Biochemist: The target is the redox-sensing transcriptional repressor Rex.

Its sequence: MTRNSRPSPAPTPAAAPPRGVPEATVARLPLYLRALTNLAERGVATVSSEELAVSAGVNSAKLRKDLSYLGSYGTRGVGYEVDFLRHQISREIGLTQDWAVVIVGIGNLGHALANYGGFASRGFRIAALVDADPNRVGELVAGLKVRHADELEQVVEELGIAIGVVATPARAAQPVCDRLVAAGVTSILNFAPAIVQVPEGVDLRKVDLSTELQILAYHEQRKNGAALALTAEQAAELAEAVNG

The starting minibinder: GEEEKDRLLNEFSYEALDIFIEAKSLEDLRREFRGLRRKVRRNYAPDDERAQILRTIMKILEEMLKAILANQ

Predicted starting complex, target first:
Amino acid sequence: MTRNSRPSPAPTPAAAPPRGVPEATVARLPLYLRALTNLAERGVATVSSEELAVSAGVNSAKLRKDLSYLGSYGTRGVGYEVDFLRHQISREIGLTQDWAVVIVGIGNLGHALANYGGFASRGFRIAALVDADPNRVGELVAGLKVRHADELEQVVEELGIAIGVVATPARAAQPVCDRLVAAGVTSILNFAPAIVQVPEGVDLRKVDLSTELQILAYHEQRKNGAALALTAEQAAELAEAVNG
Amino acid sequence: GEEEKDRLLNEFSYEALDIFIEAKSLEDLRREFRGLRRKVRRNYAPDDERAQILRTIMKILEEMLKAILANQ
């Protein structure tokens, strides 16, 4: 195992600098990647910033700052997840492709998800959009033409889809999950307002937007309630105005 | 009872999302939400916090649809 850095290799077209990350930080990313790869080969799942910094030959404050530019802050008391951080760094220095995603269902939720920039910043590439409604086929959404849902299996195979995002109405959620699984997709994010079942071996994550909306709505009411609680006189005045 | 009203909170939240997912216009969304608001009125006192949460959810979804349509 070598600990030496590669201090100033000639730039290559395949290693374009990441956006918004200082050049000095970019230069240190290969050191971090090498250290993380060593840890992964030894079966280490998490690493403290101190341990990673020693492995990479930098101080821990510099390492934490560098990784913060990538949106990686670690978890206090736990550290960084080695495989996740490796993937993140590899993407930033151009060594691996983003995870290819298909969004199934291009109604209002699917449109919003397709235009959400956070996928790209987290190493996910929306590679395809599909919808069962013929009126949606051919529509340009986030730079992609919507394909008919009949093409789902072809899309998965041709584009190497790693993740299926289900943004359909509730009634279509289970059938779509079944098709994604049959096509070989093993990671599914379910945004649909339905509980679905998948066989063992498939990683299903439910993003329960109804619960999140309830929480958001609760907090919106508490903003008004907190204002009223903070100034009891103002609360009484507001109650009088509202009740008029 | 209260267990039923908690169950309906989740059911009506799912219904609101389902309506939002398929709505083709603000007019369609508002029409469907009037129906859902009637269900809420039948099942909750007006000052029940769950009813207030459901009304706020529908308002949030209306704002989201407005934003989506403005970007098209």
């Amino acid at each position: 195992m070598t600990r030496n850095s590669r201090p100033s290799p000639a730039p290559t077209p395949a290693a374009a600098p990441p956006r918004g990350v200082p050049e000095a930080t970019v230069a240190r990313l290969p050191l971090y990647l090498r250290a993380l790869t060593n840890l992964a080969e030894r079966g280490v799942a998490t690493v403290s910033s101190e341990e990673l910094a020693v492995s990479a030959g930098v101080n821990s404050a510099k390492l934490r700052k560098d990784l913060s530019y990538l949106g990686s802050y670690g978890t206090r008391g736990v550290g960084y997840e080695v495989d996740f951080l490796r993937h993140q760094i590899s993407r930033e220095i151009g060594l691996t492709q983003d995870w290819a995603v298909v969004i199934v269902g291009i109604g209002n939720l699917g449109h919003a998800l397709a235009n959400y920039g956070g996928f790209a910043s987290r190493g996910f590439r929306i590679a395809a959009l599909v919808d069962a409604d013929p009126n949606r086929v051919g529509e340009l959404v986030a730079g992609l033409k919507v394909r008919h849902a009949d093409e789902l299996e072809q899309v998965v195979e041709e584009l190497g889809i790693a993740i299926g995002v289900v943004a359909t109405p509730a009634r279509a959620a289970q059938p779509v999950c079944d098709r994604l699984v049959a096509a070989g997709v093993t990671s599914i994010l379910n945004f649909a307002p339905a509980i679905v079942q998948v066989p063992e071996g498939v990683d299903l994550r439910k993003v329960d937007l109804s619960t999140e909306l309830q929480i958001l709505a609760y907090h919106e009411q508490r903003k008004n309630g907190a204002a009223l609680a903070l100034t009891a006189e103002q609360a009484a005045e507001l109650a009088e105005a509202v009740n008029g | 009872g209260e267990e039923e009203k908690d169950r309906l909170l989740n059911e009506f939240s799912y219904e609101a999302l389902d309506i939002f997912i398929e709505a083709k216009s603000l007019e369609d969304l508002r029409r469907e939400f009037r129906g859902l608001r009637r269900k809420v009125r039948r099942n909750y006192a007006p000052d029940d916090e769950r009813a207030q949460i459901l009304r706020t959810i529908m308002k949030i979804l209306e704002e989201m649809l407005k934003a989506i349509l403005a970007n098209q």

Structural biologist: All the structures and outcomes here are computed predictions, with no binding measurements behind them.

Biochemist: What happens with N10Q and S13H, in the binder's first helix?

Structural biologist: Predicted affinity falls sharply. N10 hydrogen-bonds to target Q214, whereas Q10 finds no steady partner, and binder L9 also loses its contact with Q214. H13 keeps the serine's contacts with target S210 and Q214, even adding a hydrogen bond to the S210 backbone. The larger side chains may disturb the fit around Q214, though I can't separate their effects.

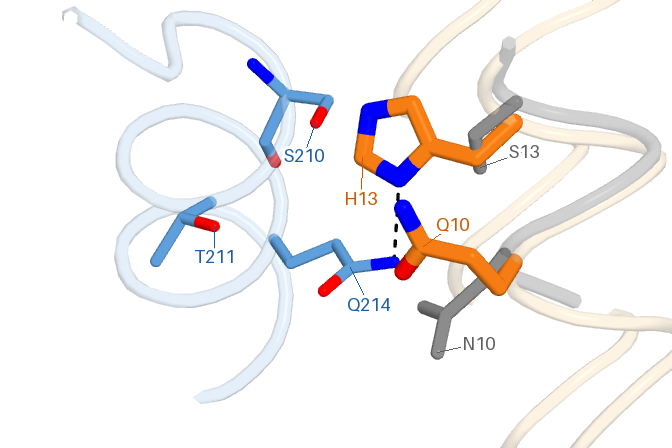
Binder S13H and N10Q near target S210, T211 and Q214, with old side chains gray, new ones orange and target residues blue. Each close-up shows one of several predicted models, with close polar atoms joined by dashes; a bond that most other predictions lack is treated as absent in the text.

Biochemist: How about I21W with Q72S?

Structural biologist: Computed binding goes far down. I21, late in helix 1, nestles against target L109, T168, P169 and P193. Tryptophan keeps only L109 and P193 of those, and binder D18 loses its hydrogen bond to the backbone of target A170, suggesting that the bulky ring displaces its neighbours. The binder's terminal Q72 only grazes target H111 to begin with.

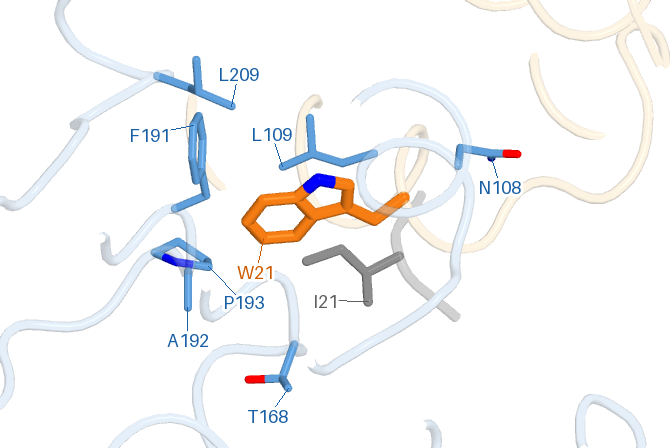
Binder I21W among target N108, L109, T168 and P193.

Biochemist: And D28E with I68V?

Structural biologist: That pair is predicted to be neutral, so the starting design remains the incumbent. Position 28, in helix 2, has no steady target contact with either acid. In helix 3, the smaller V68 rests against target N108 as isoleucine does.

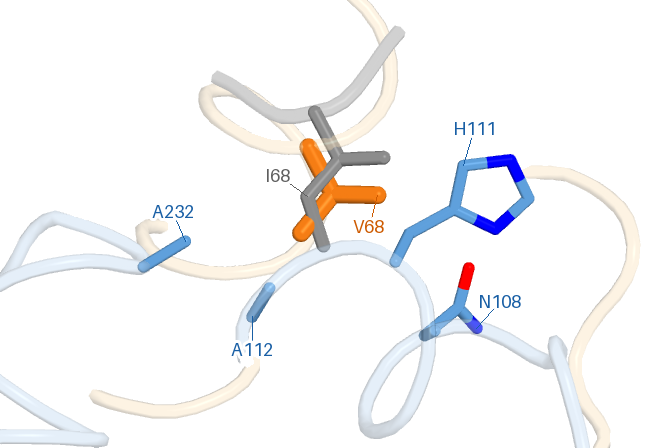
Binder I68V beside target N108, H111 and A112.

Biochemist: What do N10T and L61A do?

Structural biologist: This variant underperforms in silico. T10 only brushes target Q214, giving up the hydrogen bond, and A61 in helix 3 lacks the leucine's reach to target L213. Either loss could matter, and new contacts elsewhere, including binder I53 with target Y218, don't compensate.

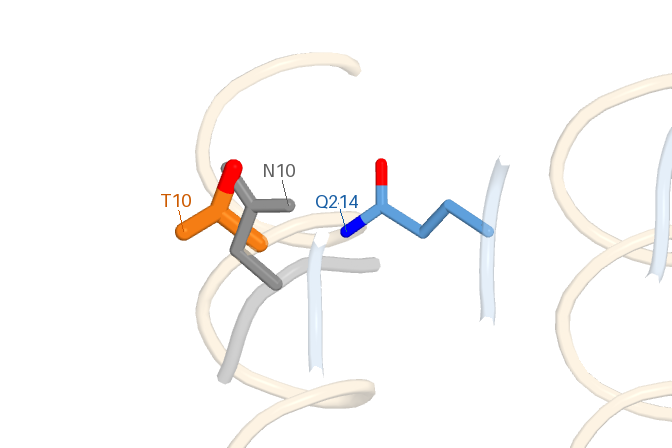
Binder N10T beside target Q214.

Biochemist: How does Y44F with Q52K fare?

Structural biologist: Predicted affinity holds about level, and neither substitution is kept. Loop position 44 makes no lasting target contact with either ring. Position 52, in helix 3, keeps its hydrogen bond to target Q221, which uses the binder's backbone and so needn't depend on glutamine.

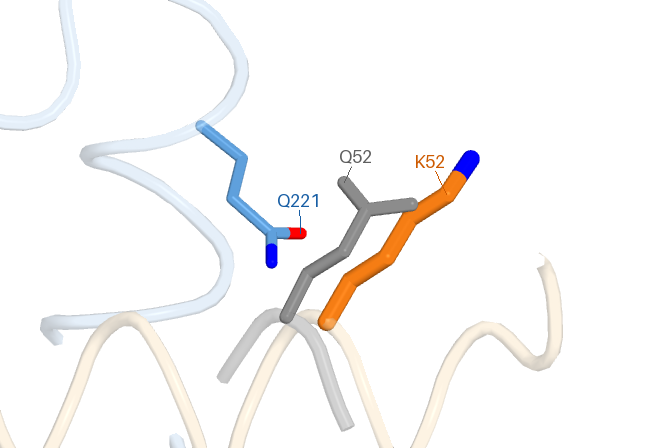
Binder Q52K beside target Q221.

Biochemist: What about I21S and I53V?

Structural biologist: By the model, that variant is less likely to bind. S21 retains the backbone-to-backbone hydrogen bond with target N108 but sheds all of isoleucine's packing. V53, in helix 3, still touches target Q214, so I suspect the lost hydrophobic bulk at 21.

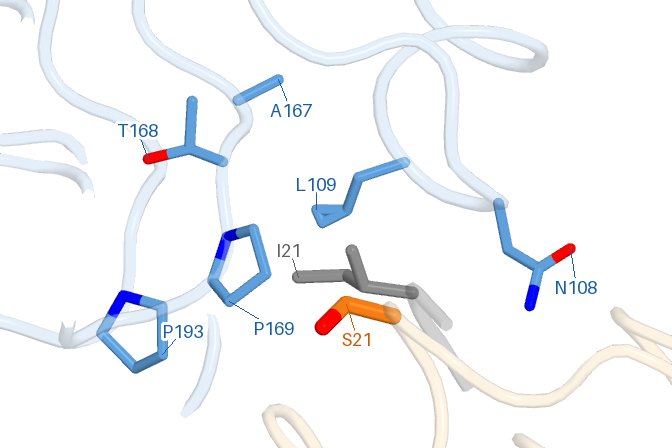
Binder I21S among target N108, L109, T168, P169 and P193.

Biochemist: And D18F together with F20M?

Structural biologist: Computed binding drops steeply. In the incumbent's first helix, D18 hydrogen-bonds to the backbone of target A170, and F20 lies against target N108. The model can't place the variant reliably, so there are no new contacts to explain the drop.

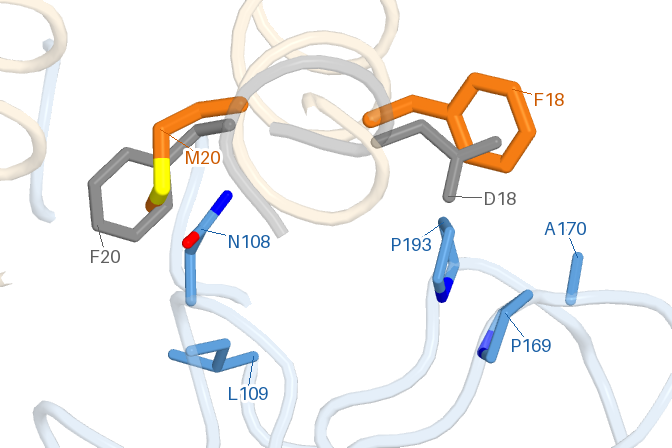
Binder D18F and F20M with target N108, L109, P169, A170 and P193.

Biochemist: What comes of E49W and I53H, in helix 3?

Structural biologist: They are predicted to be deleterious. E49 leans on target Y218, while tryptophan, despite its size, finds no stable contact. H53 still meets target Q214, although a polar ring may fit there less well than isoleucine.

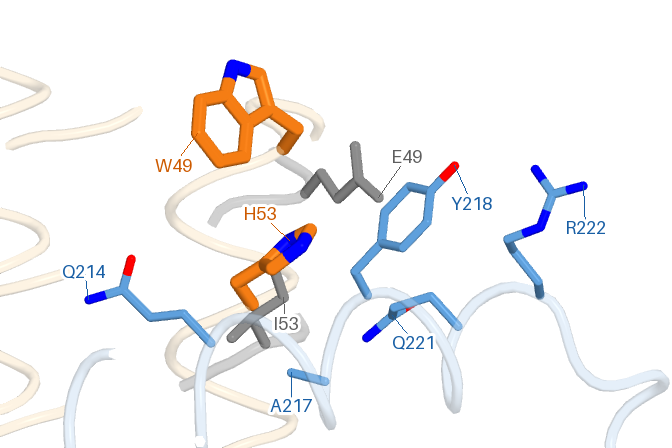
Binder I53H and E49W near target Q214, A217, Y218 and Q221.

Biochemist: How about L9D with Q72H?

Structural biologist: Predicted affinity falls. H72 settles against target H111, but D9 gives up most of leucine's contact with target Q214, and binder N10 loses its hydrogen bond there. A short, charged side chain probably covers that glutamine poorly.

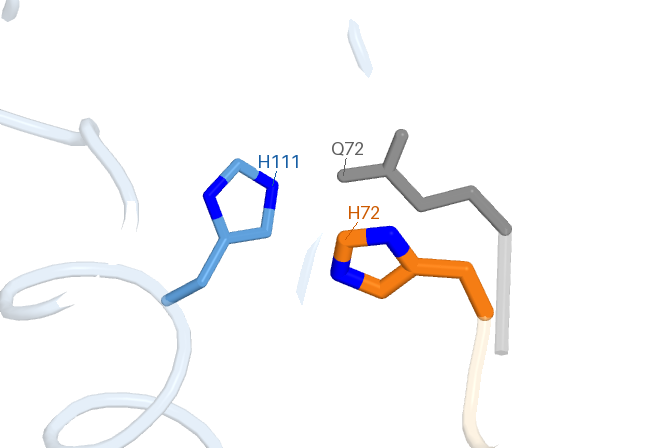
Binder Q72H beside target H111.

Biochemist: What do F20W and I68V give?

Structural biologist: Predicted affinity rises, and this variant becomes the incumbent. W20 keeps phenylalanine's packing and backbone hydrogen bond with target N108, and its larger ring also reaches target L109. V68 now only skims N108. The added hydrophobic contact is a plausible explanation, but the tryptophan isn't tested alone.

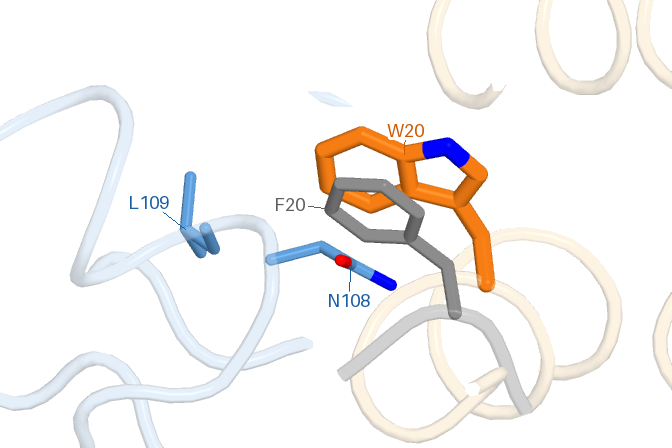
Binder F20W beside target N108 and L109.

Biochemist: On that background, what about Y14D and Q52I?

Structural biologist: Computed binding goes up, and both are carried forward. In helix 1, Y14 lies against target P193 and S210. Aspartate keeps the P193 contact and hydrogen-bonds to S210, though it sits near the like charge of target D208. I52 trades the backbone hydrogen bond to target Q221 for packing against it. Either exchange could supply the gain.

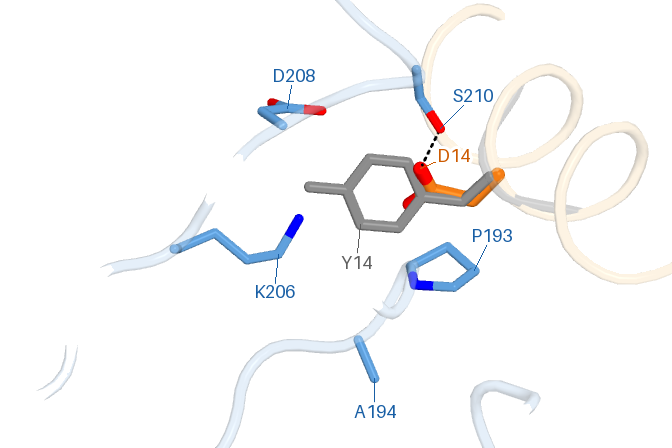
Binder Y14D among target P193, D208 and S210.

Biochemist: And L17F with K24H?

Structural biologist: That variant badly underperforms in silico. K24, in the loop after helix 1, forms a salt bridge with target D133, which the shorter, mostly uncharged histidine loses. F17 touches target P193 and L209 just as leucine does. The salt bridge is the visible loss, but the ring could also crowd its site.

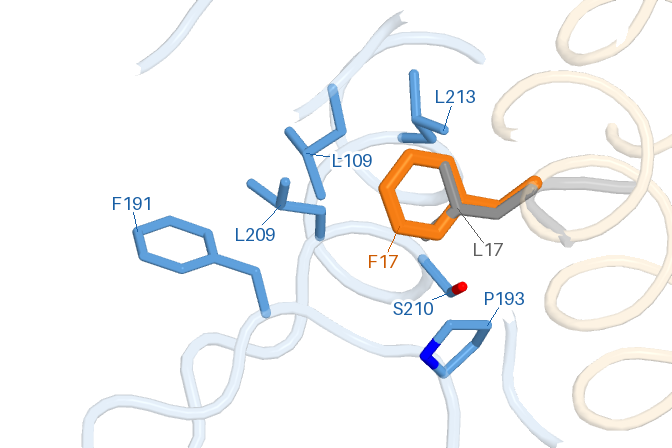
Binder L17F among target P193, L209, S210 and L213.

Biochemist: What happens with W20F and G35P?

Structural biologist: Computed binding is essentially unchanged, so the incumbent stays. F20 loses target L109, while binder L65 and Q72 pick up contacts with target N108 and H111, respectively. Position 35 has no steady target contact, and proline there shows no net cost in this pair, despite sitting in helix 2. This cautions against treating W20 as essential.

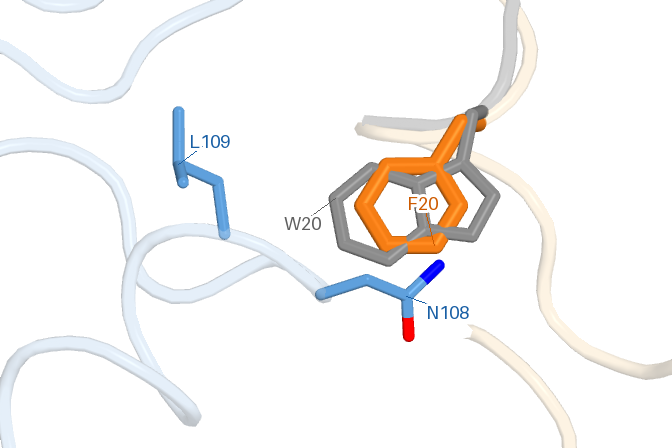
Binder W20F beside target N108 and L109.

Biochemist: How do N10S and D18I fare?

Structural biologist: The model makes this variant much less likely to bind. S10 loses the hydrogen bond to target Q214, and isoleucine's nonpolar side chain can't replace D18's bond to the backbone of target A170. Binder D14 and L17 also leave target P193, and binder I21 loses its backbone bond to target N108. I infer that these polar anchors help seat the whole helix.

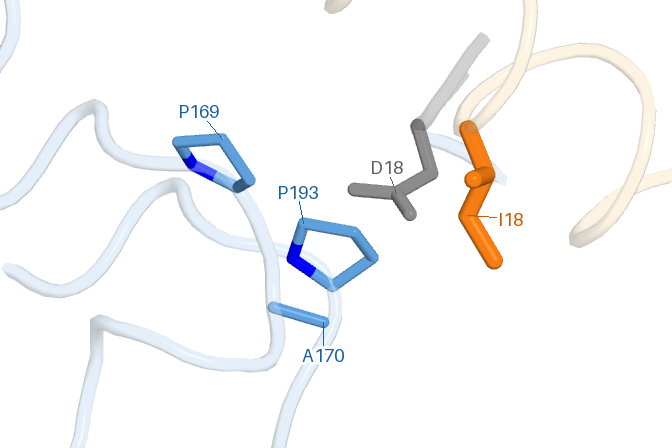
Binder D18I near target P169, A170 and P193.

Biochemist: What about L9F with A67Q?

Structural biologist: The pair is predicted to be beneficial and joins the incumbent. F9 lies against target Q214 as leucine does, perhaps covering it more broadly, while position 67 in helix 3 has no steady target partner before or after. Elsewhere, binder L17 gains target L213 and binder T56 gains target E220. The benefit may come from subtle resettling, which I can't assign to either substitution.

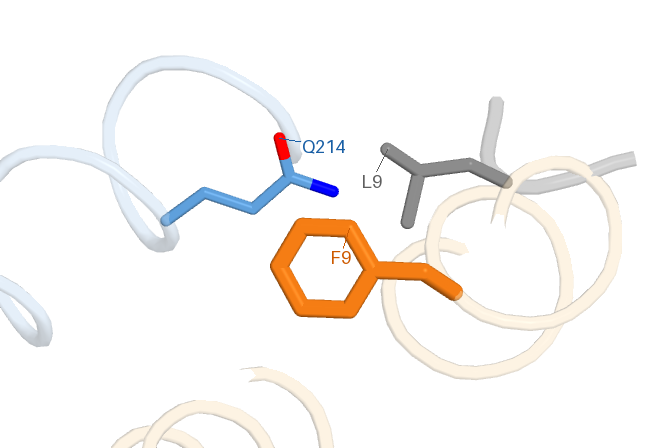
Binder L9F beside target Q214.

Biochemist: And L17Q with E22W?

Structural biologist: Predicted affinity falls a long way, and the binder shifts on the target. Q17 hydrogen-bonds to the backbone of target S210 but gives up leucine's contacts with target P193 and L213. W22, at the end of helix 1, spreads over target G107, T168 and P169 but forfeits glutamate's salt bridge to target R171. Binder D18 loses its hydrogen bond too. The new contacts seem a poor exchange for the old ones.

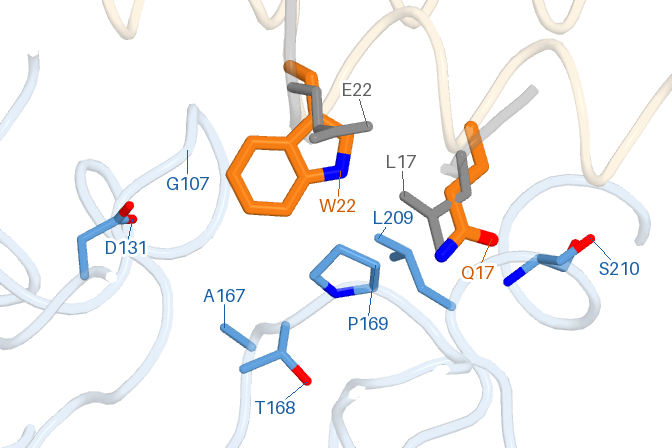
Binder E22W and L17Q with target G107, T168, P169, L209 and S210.

Biochemist: What do E49D and I52F do?

Structural biologist: Computed binding goes down. The shorter D49 no longer rests on target Y218, and F52 contacts target L228 instead of Q221. Binder L17 and T56 also lose target L213 and E220, respectively, so a change early in helix 3 may loosen packing farther away.

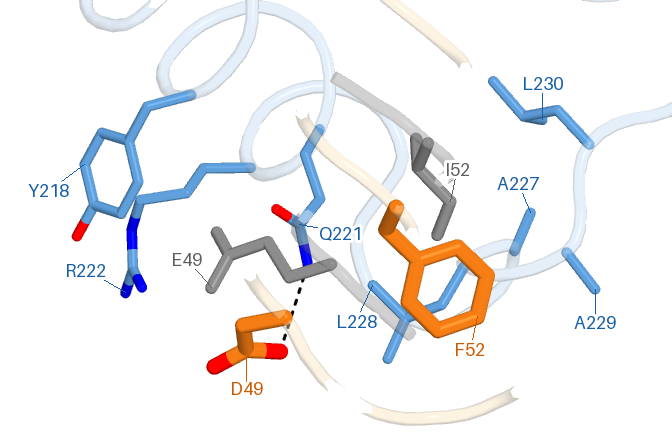
Binder I52F and E49D near target Y218, Q221 and L228.

Biochemist: How about I21L with T56V?

Structural biologist: They are predicted to be strongly deleterious. L21 keeps target L109 and P193 but loses P169 and the backbone hydrogen bond to N108. V56, with a methyl in place of threonine's hydroxyl, keeps target A217 but loses E220. Both substitutions roughly preserve size, which suggests that branching at 21, polarity at 56, or both matter.

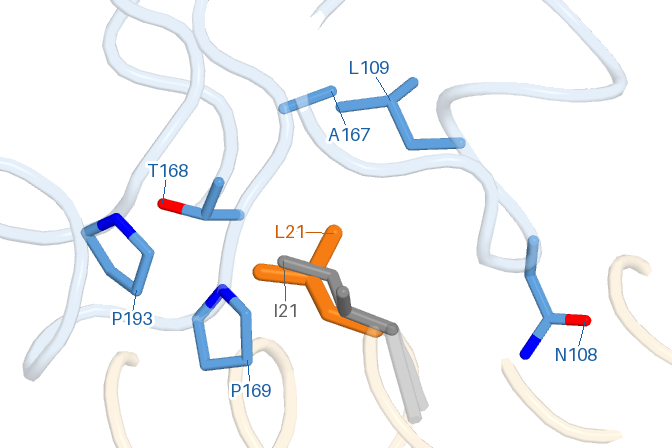
Binder I21L among target N108, L109, P169 and P193.

Biochemist: Which design comes out best overall?

Structural biologist: The incumbent carrying L9F, Y14D, F20W, Q52I, A67Q and I68V. It far outperforms the starting design in silico, and its interface is predicted with confidence.

Its sequence: GEEEKDRLFNEFSDEALDIWIEAKSLEDLRREFRGLRRKVRRNYAPDDERAIILRTIMKILEEMLKQVLANQ

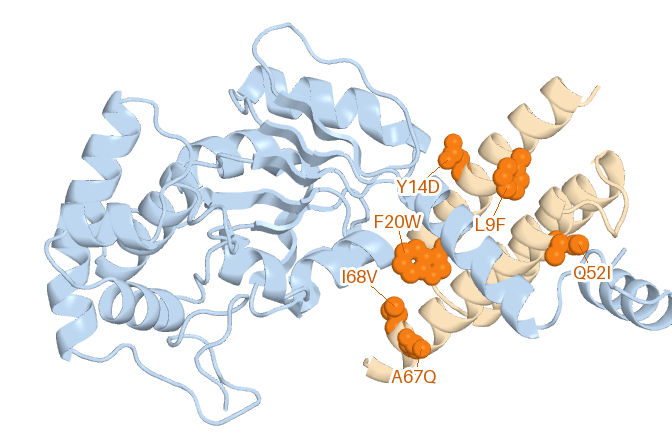
The whole final complex, with the target pale blue, the binder pale orange and side chains that differ from the start as orange spheres.

Biochemist: So what does this target want from a binder?

Structural biologist: The predictions favor closely fitting aliphatic side chains bordered by polar anchors, although paired substitutions leave individual contributions uncertain. On helix 1, that means leucine at 17 against target P193, L209 and L213, and isoleucine at 21 against target L109, P169 and P193. Variants with a larger, smaller or differently branched residue at 21 all lose predicted affinity. Around these, the model favors hydrogen bonds from binder N10 and S13 to target Q214, and from binder D18 to the backbone of target A170. Binder E22 and K24 supply salt bridges to target R171 and D133, respectively.

The best design also has aromatic rings at 9 and 20, over target Q214 and N108, and an aspartate at 14 that bonds to target S210. On helix 3, binder I53, I57, I60 and L61 form a hydrophobic face along the target helix from L213 to Y218, supported by binder E49, I52 and T56.

The predictions argue against swapping the polar anchors for hydrophobic bulk, putting an acid at 9, or assuming that a conservative substitution at the interface is harmless. They leave more freedom at binder positions 28, 35, 44 and 68, which touch the target little or not at all.